Interviewer: Which surface of the target does this nanobody cover?

Designer: The target is RelE, an addiction module toxin from Alphaproteobacteria. The binder covers one face of a helix near its C-terminus, neighboring strand residues and a short helix near its N-terminus. All structures and effects on binding here are computed, and none has been checked by experiment.

Interviewer: Here is the target: MKRVPITVRESPQFSAWADKLWAREERDAFVNFIARAPGVGDVIPGSGGFRKIRWGVGGKGKSGGARIIYFYMNDFTPLYLLLGYTKGDKDNLTQDELQTLRKIAAAAKAAVRNSMKR

And the starting binder: QVQLVETGGGLVQAGGSLRLSCAASGSLDSLFFVGWFRQAPGKEREFVATIFFIADVTYYADSVKGRFTISRDNGKNMVYLQMHSLKPEDTAIYYCAAASGLSPSNAKKYDYWGQGTQVTVSS

Predicted structure:
């Protein structure tokens, strides 16, 4: 059964990275894919619910695959694309980076709860 | 491509208060953190406080928790460090710094630096 695509929002940092890395068609393919399958990325342990997904990137020399860090909590709030990178640019997240993600996730969850009380 | 300008340094007595300001300009969309480091004579730069530029996520060094407050005004692209209960060991040059990565307190991960402003706390 085909589900309705979730709204996708991009951080400015993700947008700038994606504009440099992807042709328009590749960017649209990713956004359409994640909007229809928001839960397919692996939950990043210790991040407060952020997910990571690999996405193949064609036609850009040795760009290989992209890694996208995003936040998805439910189908009623927009999916948030926080950061993208390629394998050579970044290794695994460090503990202080995971703490940053936890704090962002907590702030996002609190904001949704407050809007529901209104 | 990012410029940071500190103001508000000066001489203050122990127990006093001071507010530092950092004006940010340029290509700010790439930044995750804007914050403060300090360097006393003969010592390494040390982390003080930082704030996530898009949201109110903050970090403080243990030595300043409860005494210092970092805040921002996105309408003016300003970051502030409000300092209370100042001690002589807070004497240092205070630097505003900005990072495009997610590491809040590692100086080596900060890409942009201001010129510094002197804070001197007398006993």
């Amino acid at each position: 059964m085909k589900r309705v695509p979730i709204t996708v929002r991009e951080s400015p940092q993700f947008s700038a990275w994606a504009d440099k890395l992807w042709a328009r068609e590749e960017r649209d393919a990713f956004v359409n894919f994640i909007a229809r399958a928001p839960g397919v990325g692996d939950v990043i342990p210790g991040s407060g619910g952020f997910r990571k997904i690999r996405w193949g990137v064609g036609g850009k020399g040795k760009s290989g695959g992209a890694r996208i860090i995003y936040f998805y909590m439910n189908d009623f709030t927009p999916l948030y694309l926080l950061l993208g990178y390629t394998k050579g640019d970044k290794d695994n997240l460090t503990q202080d980076e995971l703490q940053t993600l936890r704090k962002i996730a907590a702030a996002a969850k609190a904001a949704v709860r407050n809007s529901m009380k209104r | 491509q990012v410029q940071l300008v500190e103001t508000g340094g000066g001489l203050v007595q122990a127990g006093g208060s001071l507010r530092l300001s950092c004006a940010a300009s340029g290509s700010l969309d790439s930044l995750f953190f804007v914050g403060w480091f300090r360097q006393a004579p003969g010592k390494e730069r040390e982390f003080v406080a930082t704030i996530f530029f898009i949201a109110d996520v903050t970090y403080y060094a243990d030595s300043v928790k409860g005494r210092f407050t970092i805040s921002r005004d996105n309408g003016k692209n300003m970051v502030y460090l409000q300092m209370h209960s100042l001690k002589p060991e807070d004497t240092a040059i205070y630097y505003c710094a900005a990072a495009s990565g997610l590491s809040p307190s590692n100086a080596k991960k900060y890409d942009y630096w201001g010129q510094g402003t002197q804070v001197t706390v007398s006993s």

Numbering runs sequentially along each chain, without an antibody scheme. Mutations are always in the binder, and each variant is built on and compared with the reference, the best design so far. What does Ser103Thr do in CDR3?

Designer: Predicted binding is much weaker. Ser103 only grazes the target's Thr94, Asp96 and Glu97. Threonine packs on Asp96, but the binder's Pro104 loses its contact there, so the added methyl may disturb the loop.

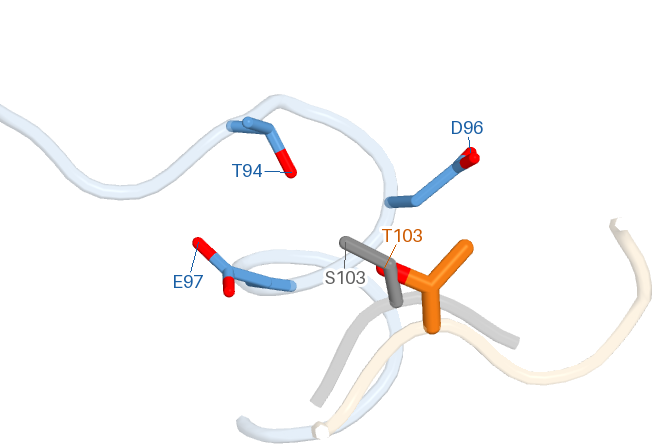
Ser103Thr beside target Thr94, Asp96 and Glu97, with the old side chain gray, the new one orange and the target blue. These views use one predicted model apiece and draw its polar contacts as dashes; the text follows the consensus of the predictions, so the two can differ.

Interviewer: And Ser103Thr/Pro104Leu?

Designer: It is far inferior by the score. Leucine packs on target Thr100, whereas proline sat on Asp96, and Thr103 makes only glancing contact. CDR2 also loses contacts, including Thr58's backbone hydrogen bond to target Lys103.

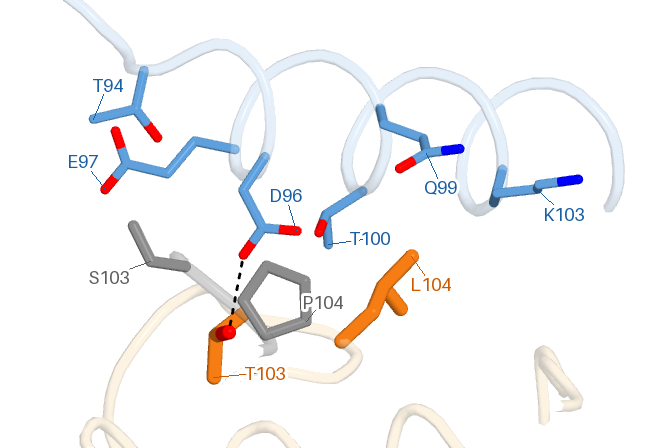
Ser103Thr/Pro104Leu near target Asp96 and Thr100.

Interviewer: What about Phe32Tyr/Val57Asp, in CDR1 and CDR2?

Designer: It is predicted to bind more weakly. Tyr32 trades target Leu83 for Ile104, while Asp57 leaves Ile104 and forms a salt bridge with Lys103. The pose shifts, and backbone hydrogen bonds to target Gln13 and Lys103 disappear, which may outweigh the charge pairing.

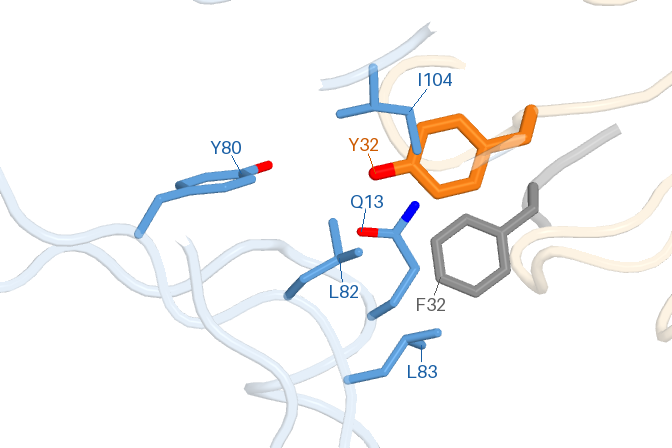
Phe32Tyr among target Gln13, Leu82, Leu83 and Ile104.

Interviewer: Ser103Pro?

Designer: By the model, it is much less likely to bind. No reliable pose emerges, so there are no new contacts to read. Proline restricts the backbone and lacks serine's hydroxyl; either could matter.

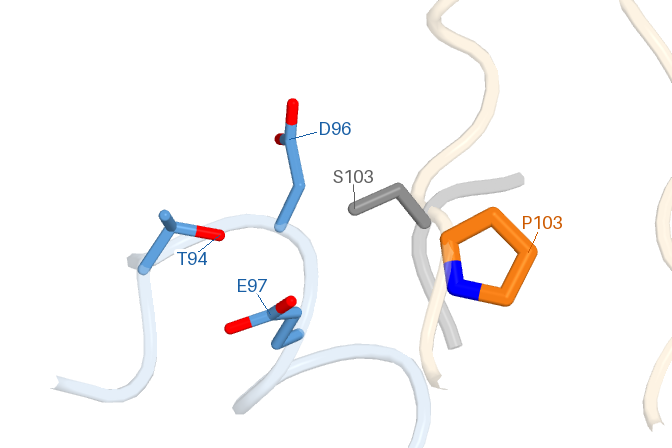
Ser103Pro with target Thr94, Asp96 and Glu97.

Interviewer: How does Thr58His/Tyr59Arg fare in CDR2?

Designer: Predicted binding is far weaker. Tyr59 lies against target Gln99, Thr100 and Lys103 and hydrogen-bonds to Thr100. Arginine replaces this with a salt bridge to Asp96 and a hydrogen bond to Gln99, while His58 loses the backbone bond to Lys103. The new polar contacts seem a poor exchange.

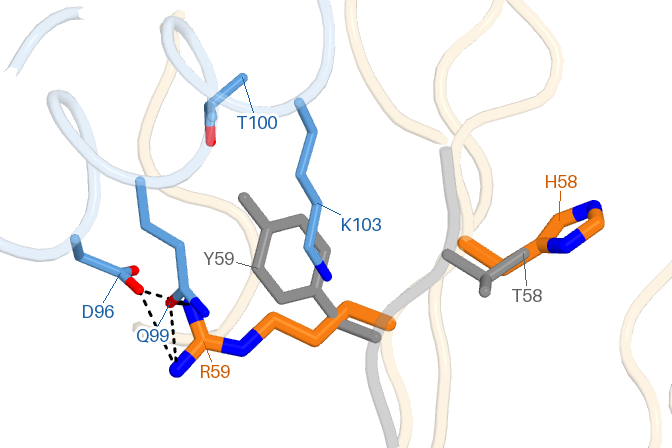
Thr58His/Tyr59Arg facing target Asp96, Gln99, Thr100 and Lys103.

Interviewer: Leu31Tyr/Leu102Gln, in CDR1 and CDR3?

Designer: It is much less likely to bind, by the model, and its placement is uncertain. In the reference, Leu31's backbone bonds to target Gln13, while Leu102 rests on Glu97 and bonds through its backbone to Thr100. Either mutation could be responsible.

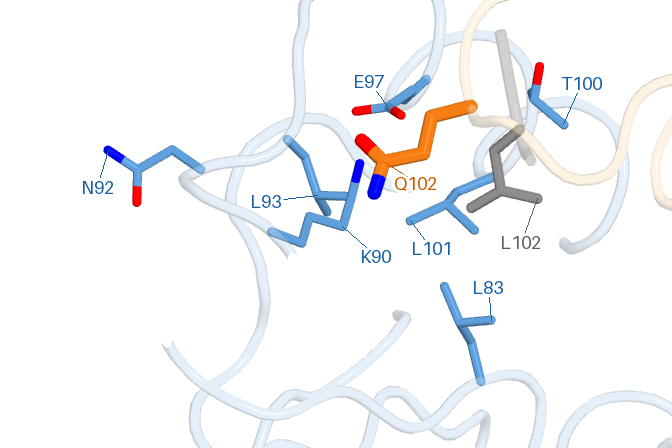
Leu102Gln, overlaid on the earlier pose, near target Leu83, Glu97 and Leu101.

Interviewer: And Leu102Arg alone?

Designer: It is far inferior by the score, again without a dependable pose. Although target Glu97 offers an opposite charge nearby, both polar replacements suggest that this site prefers a hydrophobic side chain.

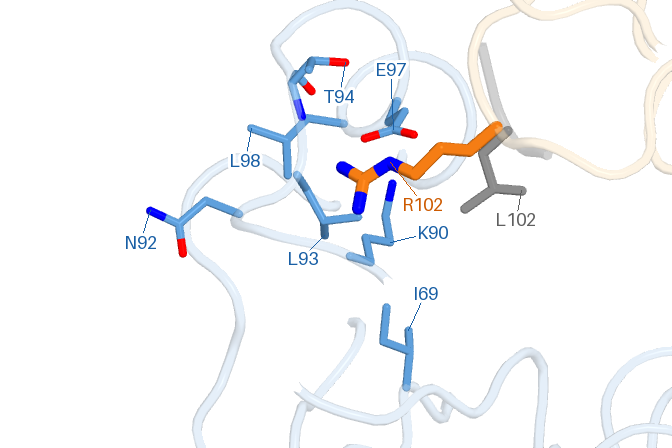
Leu102Arg, overlaid on the earlier pose, near target Leu93, Glu97 and Leu98.

Interviewer: What happens with Asp29Glu/Tyr59Asp?

Designer: Predicted binding is weaker. In CDR1, residue 29 moves from target Pro12 to Ala16. Asp59 pairs with target Lys103 but gives up the ring's packing and its bonds to Thr100. The binder's Phe52, Thr58 and Pro104 lose contacts too.

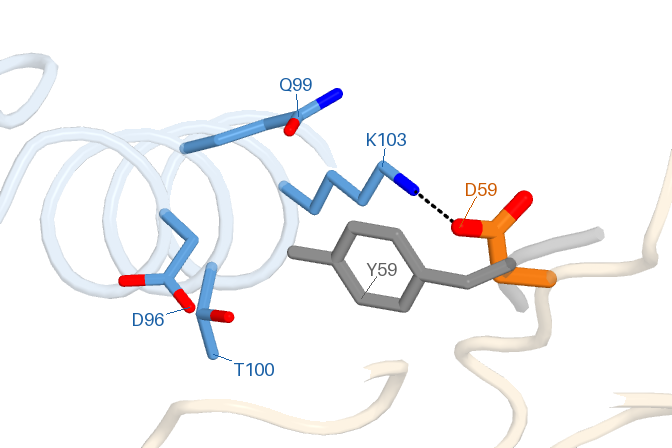
Tyr59Asp beside target Gln99, Thr100 and Lys103.

Interviewer: Ala55Met, in CDR2?

Designer: It is inferior by the score. Alanine has no lasting contact, whereas methionine reaches target Phe71, Tyr80 and Ile104. But the binder shifts, gaining some packing while losing Leu31's bond to Gln13 and Phe52's contact with Thr100. Reaching that hydrophobic patch seems to cost the original fit.

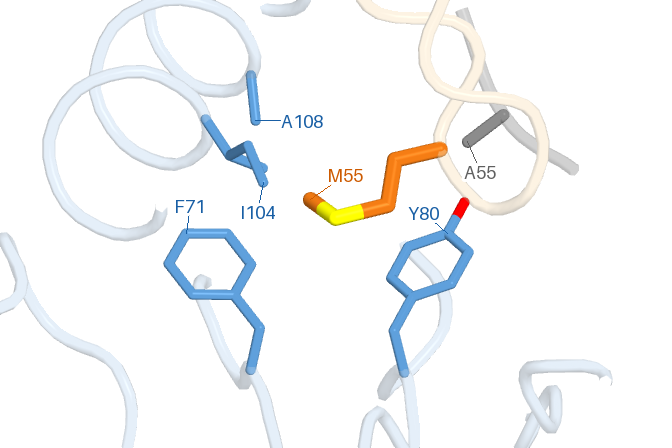
Ala55Met near target Phe71, Tyr80 and Ile104, with the old binder overlaid on the new pose.

Interviewer: Phe33Gly, in CDR1?

Designer: It is predicted to bind much more tightly and becomes the reference. Phe33 packed on target Thr100, and glycine makes no stable contact. However, the binder's Ile54 now settles on target Leu82 and Ile104, as Phe32 leaves Leu82 and Phe52 leaves Ile104. Removing the ring plausibly gives the loops room to seat better.

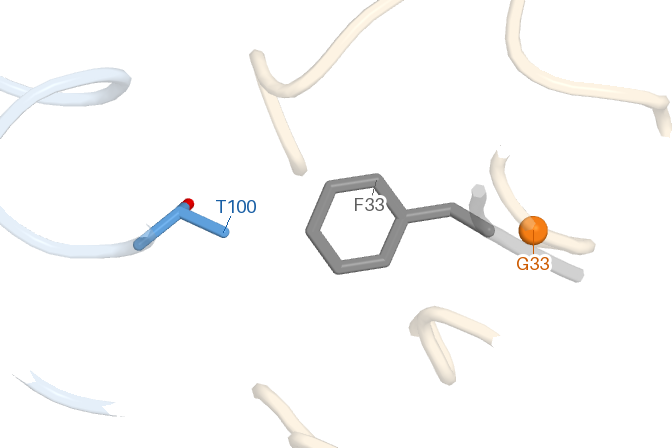
Phe33Gly beside target Thr100.

Interviewer: What does Phe32Tyr do by itself?

Designer: Predicted binding is essentially unchanged, so it is not kept. Both rings lie against target Gln13 and Leu83, and the hydroxyl adds no evident contact.

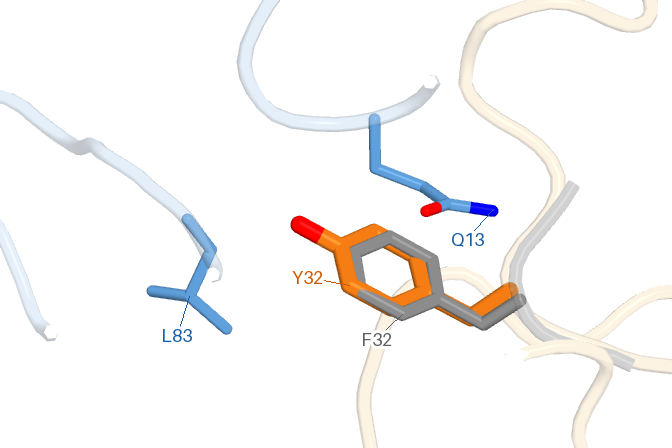
Phe32Tyr against target Gln13 and Leu83.

Interviewer: Ile54Glu/Tyr59Asp?

Designer: It is about level by the score, and the reference stays. Glu54 leaves target Gln13, keeps Leu82 and Ile104, and packs on and hydrogen-bonds to Tyr80. Asp59 again swaps the ring's contacts for a salt bridge to Lys103, and the binder's Ser105 gains a bond to Asp96. Gains and losses may cancel.

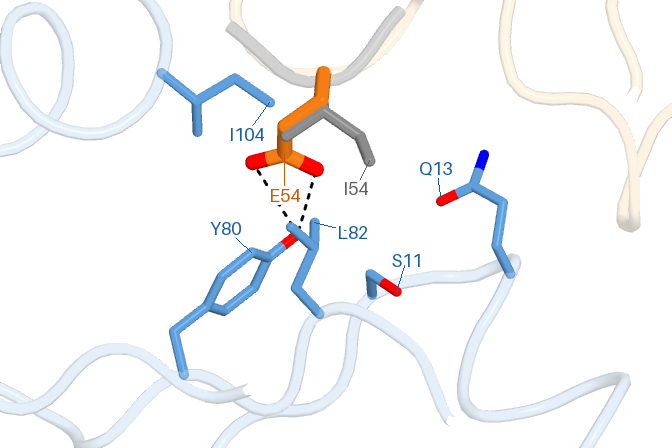
Ile54Glu near target Tyr80, Leu82 and Ile104.

Interviewer: And Phe52Leu/Tyr59Ser?

Designer: It is less likely to bind, by the model. Leu52 hardly reaches target Thr100, and Ser59 offers only a hydrogen bond to Lys103. The binder's Ile54 gains Tyr80, but Ser103 loses the bond to Asp96 that it makes in this reference. Shrinking both aromatics probably leaves the helix poorly covered.

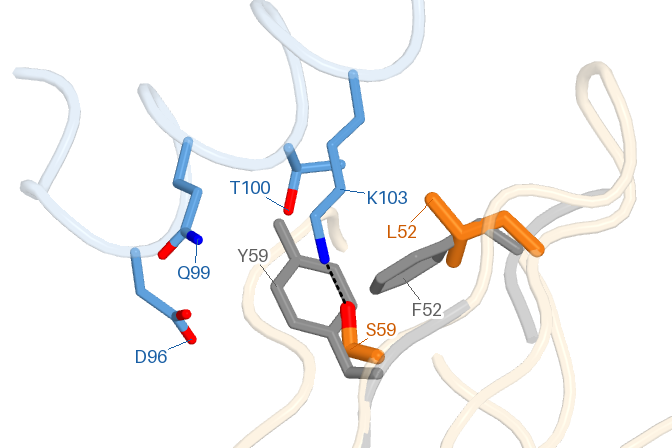
Phe52Leu/Tyr59Ser near target Thr100 and Lys103.

Interviewer: Ser30Thr/Leu31Phe, in CDR1?

Designer: Predicted binding is much the same, and neither is kept. Residue 30 only brushes the target either way. Residue 31 bonds to target Gln13 through its backbone, which phenylalanine does just as leucine does.

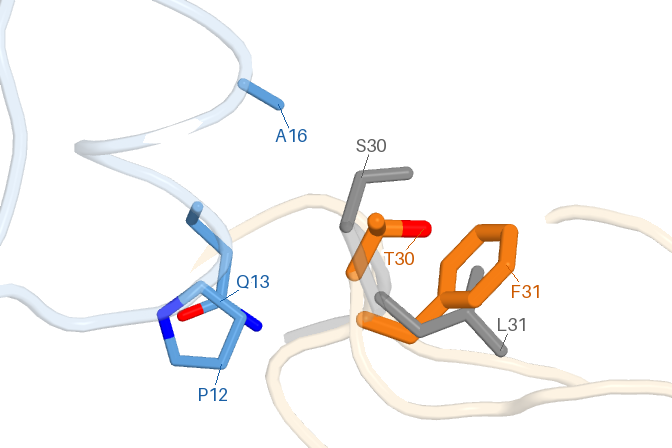
Ser30Thr/Leu31Phe near target Pro12, Gln13 and Ala16.

Interviewer: What about Phe32Pro/Val57His?

Designer: It is predicted to bind far more weakly. Pro32 loses target Leu83 and His57 loses Ile104, while the binder's Thr58 and Tyr59 lose hydrogen bonds to the helix. Giving up hydrophobic packing in both loops is a likely cause.

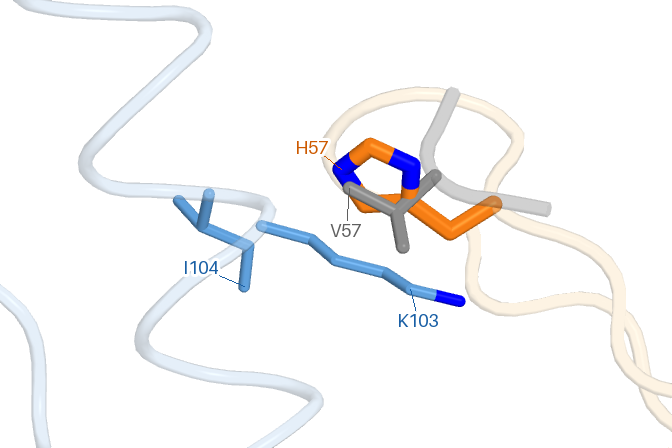
Val57His beside target Lys103 and Ile104.

Interviewer: Phe32Tyr/Ile54Phe?

Designer: It is superior by the score and becomes the reference. Phe54 keeps isoleucine's contacts with target Gln13, Leu82 and Ile104 and adds Leu83, while Tyr32 packs as before. Since Phe32Tyr alone is neutral, the gain probably comes from the larger ring at 54 filling this mostly hydrophobic patch.

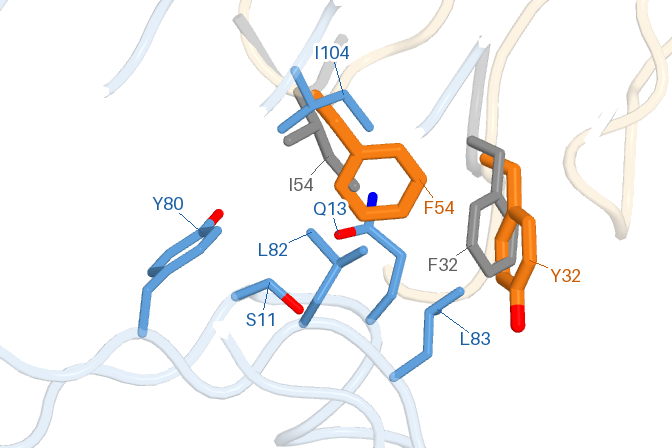
Phe32Tyr/Ile54Phe against target Gln13, Leu82, Leu83 and Ile104.

Interviewer: How does Ser103Thr/Pro104Leu fare on this reference?

Designer: Predicted binding is much weaker. Thr103 keeps the bond to target Asp96, but Leu104 moves from there to Gln99, Thr100 and Lys103. The pose shifts: the binder's Lys109 pairs with Glu97, Phe54 trades Gln13 and Leu83 for Tyr80, and Thr58 loses its backbone bond. Extra CDR3 contacts apparently come at CDR2's expense.

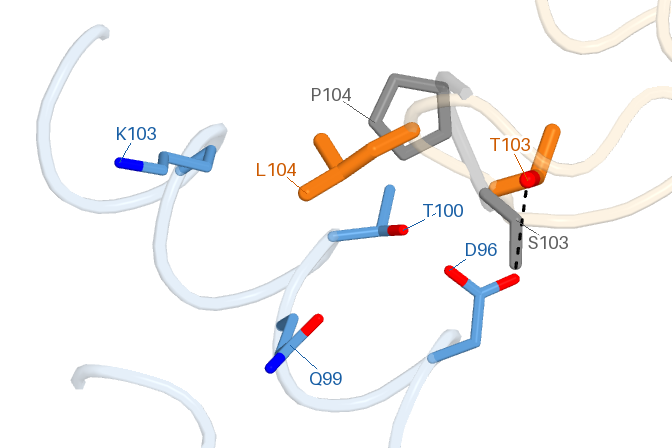
Ser103Thr/Pro104Leu near target Asp96, Thr100 and Lys103, with the old binder overlaid on the new pose.

Interviewer: And Leu28Thr/Asp29Ser, in CDR1?

Designer: It is about as likely to bind, by the model, so the reference stands. Residue 28 stays clear of the target, and residue 29 only skims its Pro12, Gln13 and Ala16, before and after.

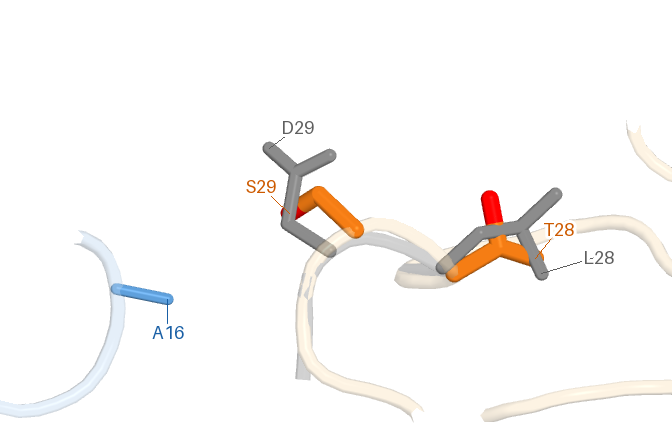
Leu28Thr/Asp29Ser near target Ala16.

Interviewer: Which design is best overall?

Designer: The one carrying Phe32Tyr/Phe33Gly/Ile54Phe, with a confidently modeled interface and predicted binding much stronger than at the start.

Its sequence is: QVQLVETGGGLVQAGGSLRLSCAASGSLDSLYGVGWFRQAPGKEREFVATIFFFADVTYYADSVKGRFTISRDNGKNMVYLQMHSLKPEDTAIYYCAAASGLSPSNAKKYDYWGQGTQVTVSS

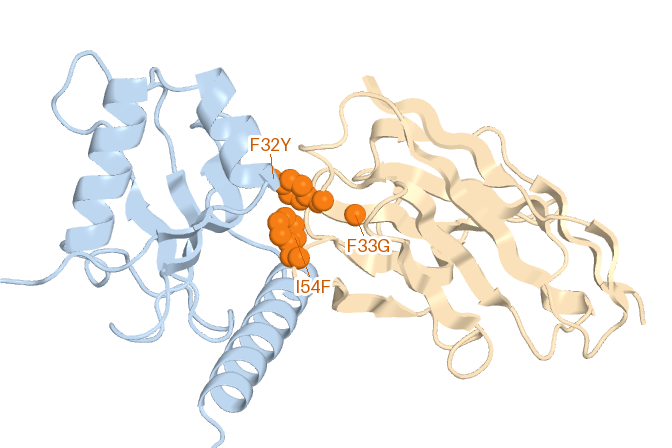
The final complex, with the target pale blue, the binder pale orange and the changed side chains as orange spheres.

Interviewer: So what does this target want from a binder?

Designer: The predictions favor hydrophobic cover of its Leu82, Leu83 and Ile104, supplied by phenylalanine at binder position 54, either phenylalanine or tyrosine at 32, and valine at 57, with glycine at 33 apparently making room. Along the target's helix, they favor the binder's Phe52 and Tyr59 on Thr100, Leu102 against Leu83, Glu97, Thr100 and Leu101, and Ser103 and Pro104 at Asp96. Backbone bonds from binder residues 31, 58 and 102 to target Gln13, Lys103 and Thr100 complete the fit, while positions 28 to 31 tolerate some side-chain changes.

They disfavor polar replacements for the binder's Leu102, changes to its Ser103 and Pro104 turn, and methionine at 55. No variant that trades packing for a salt bridge comes out ahead, and new contacts that shift the pose go with weaker predicted binding.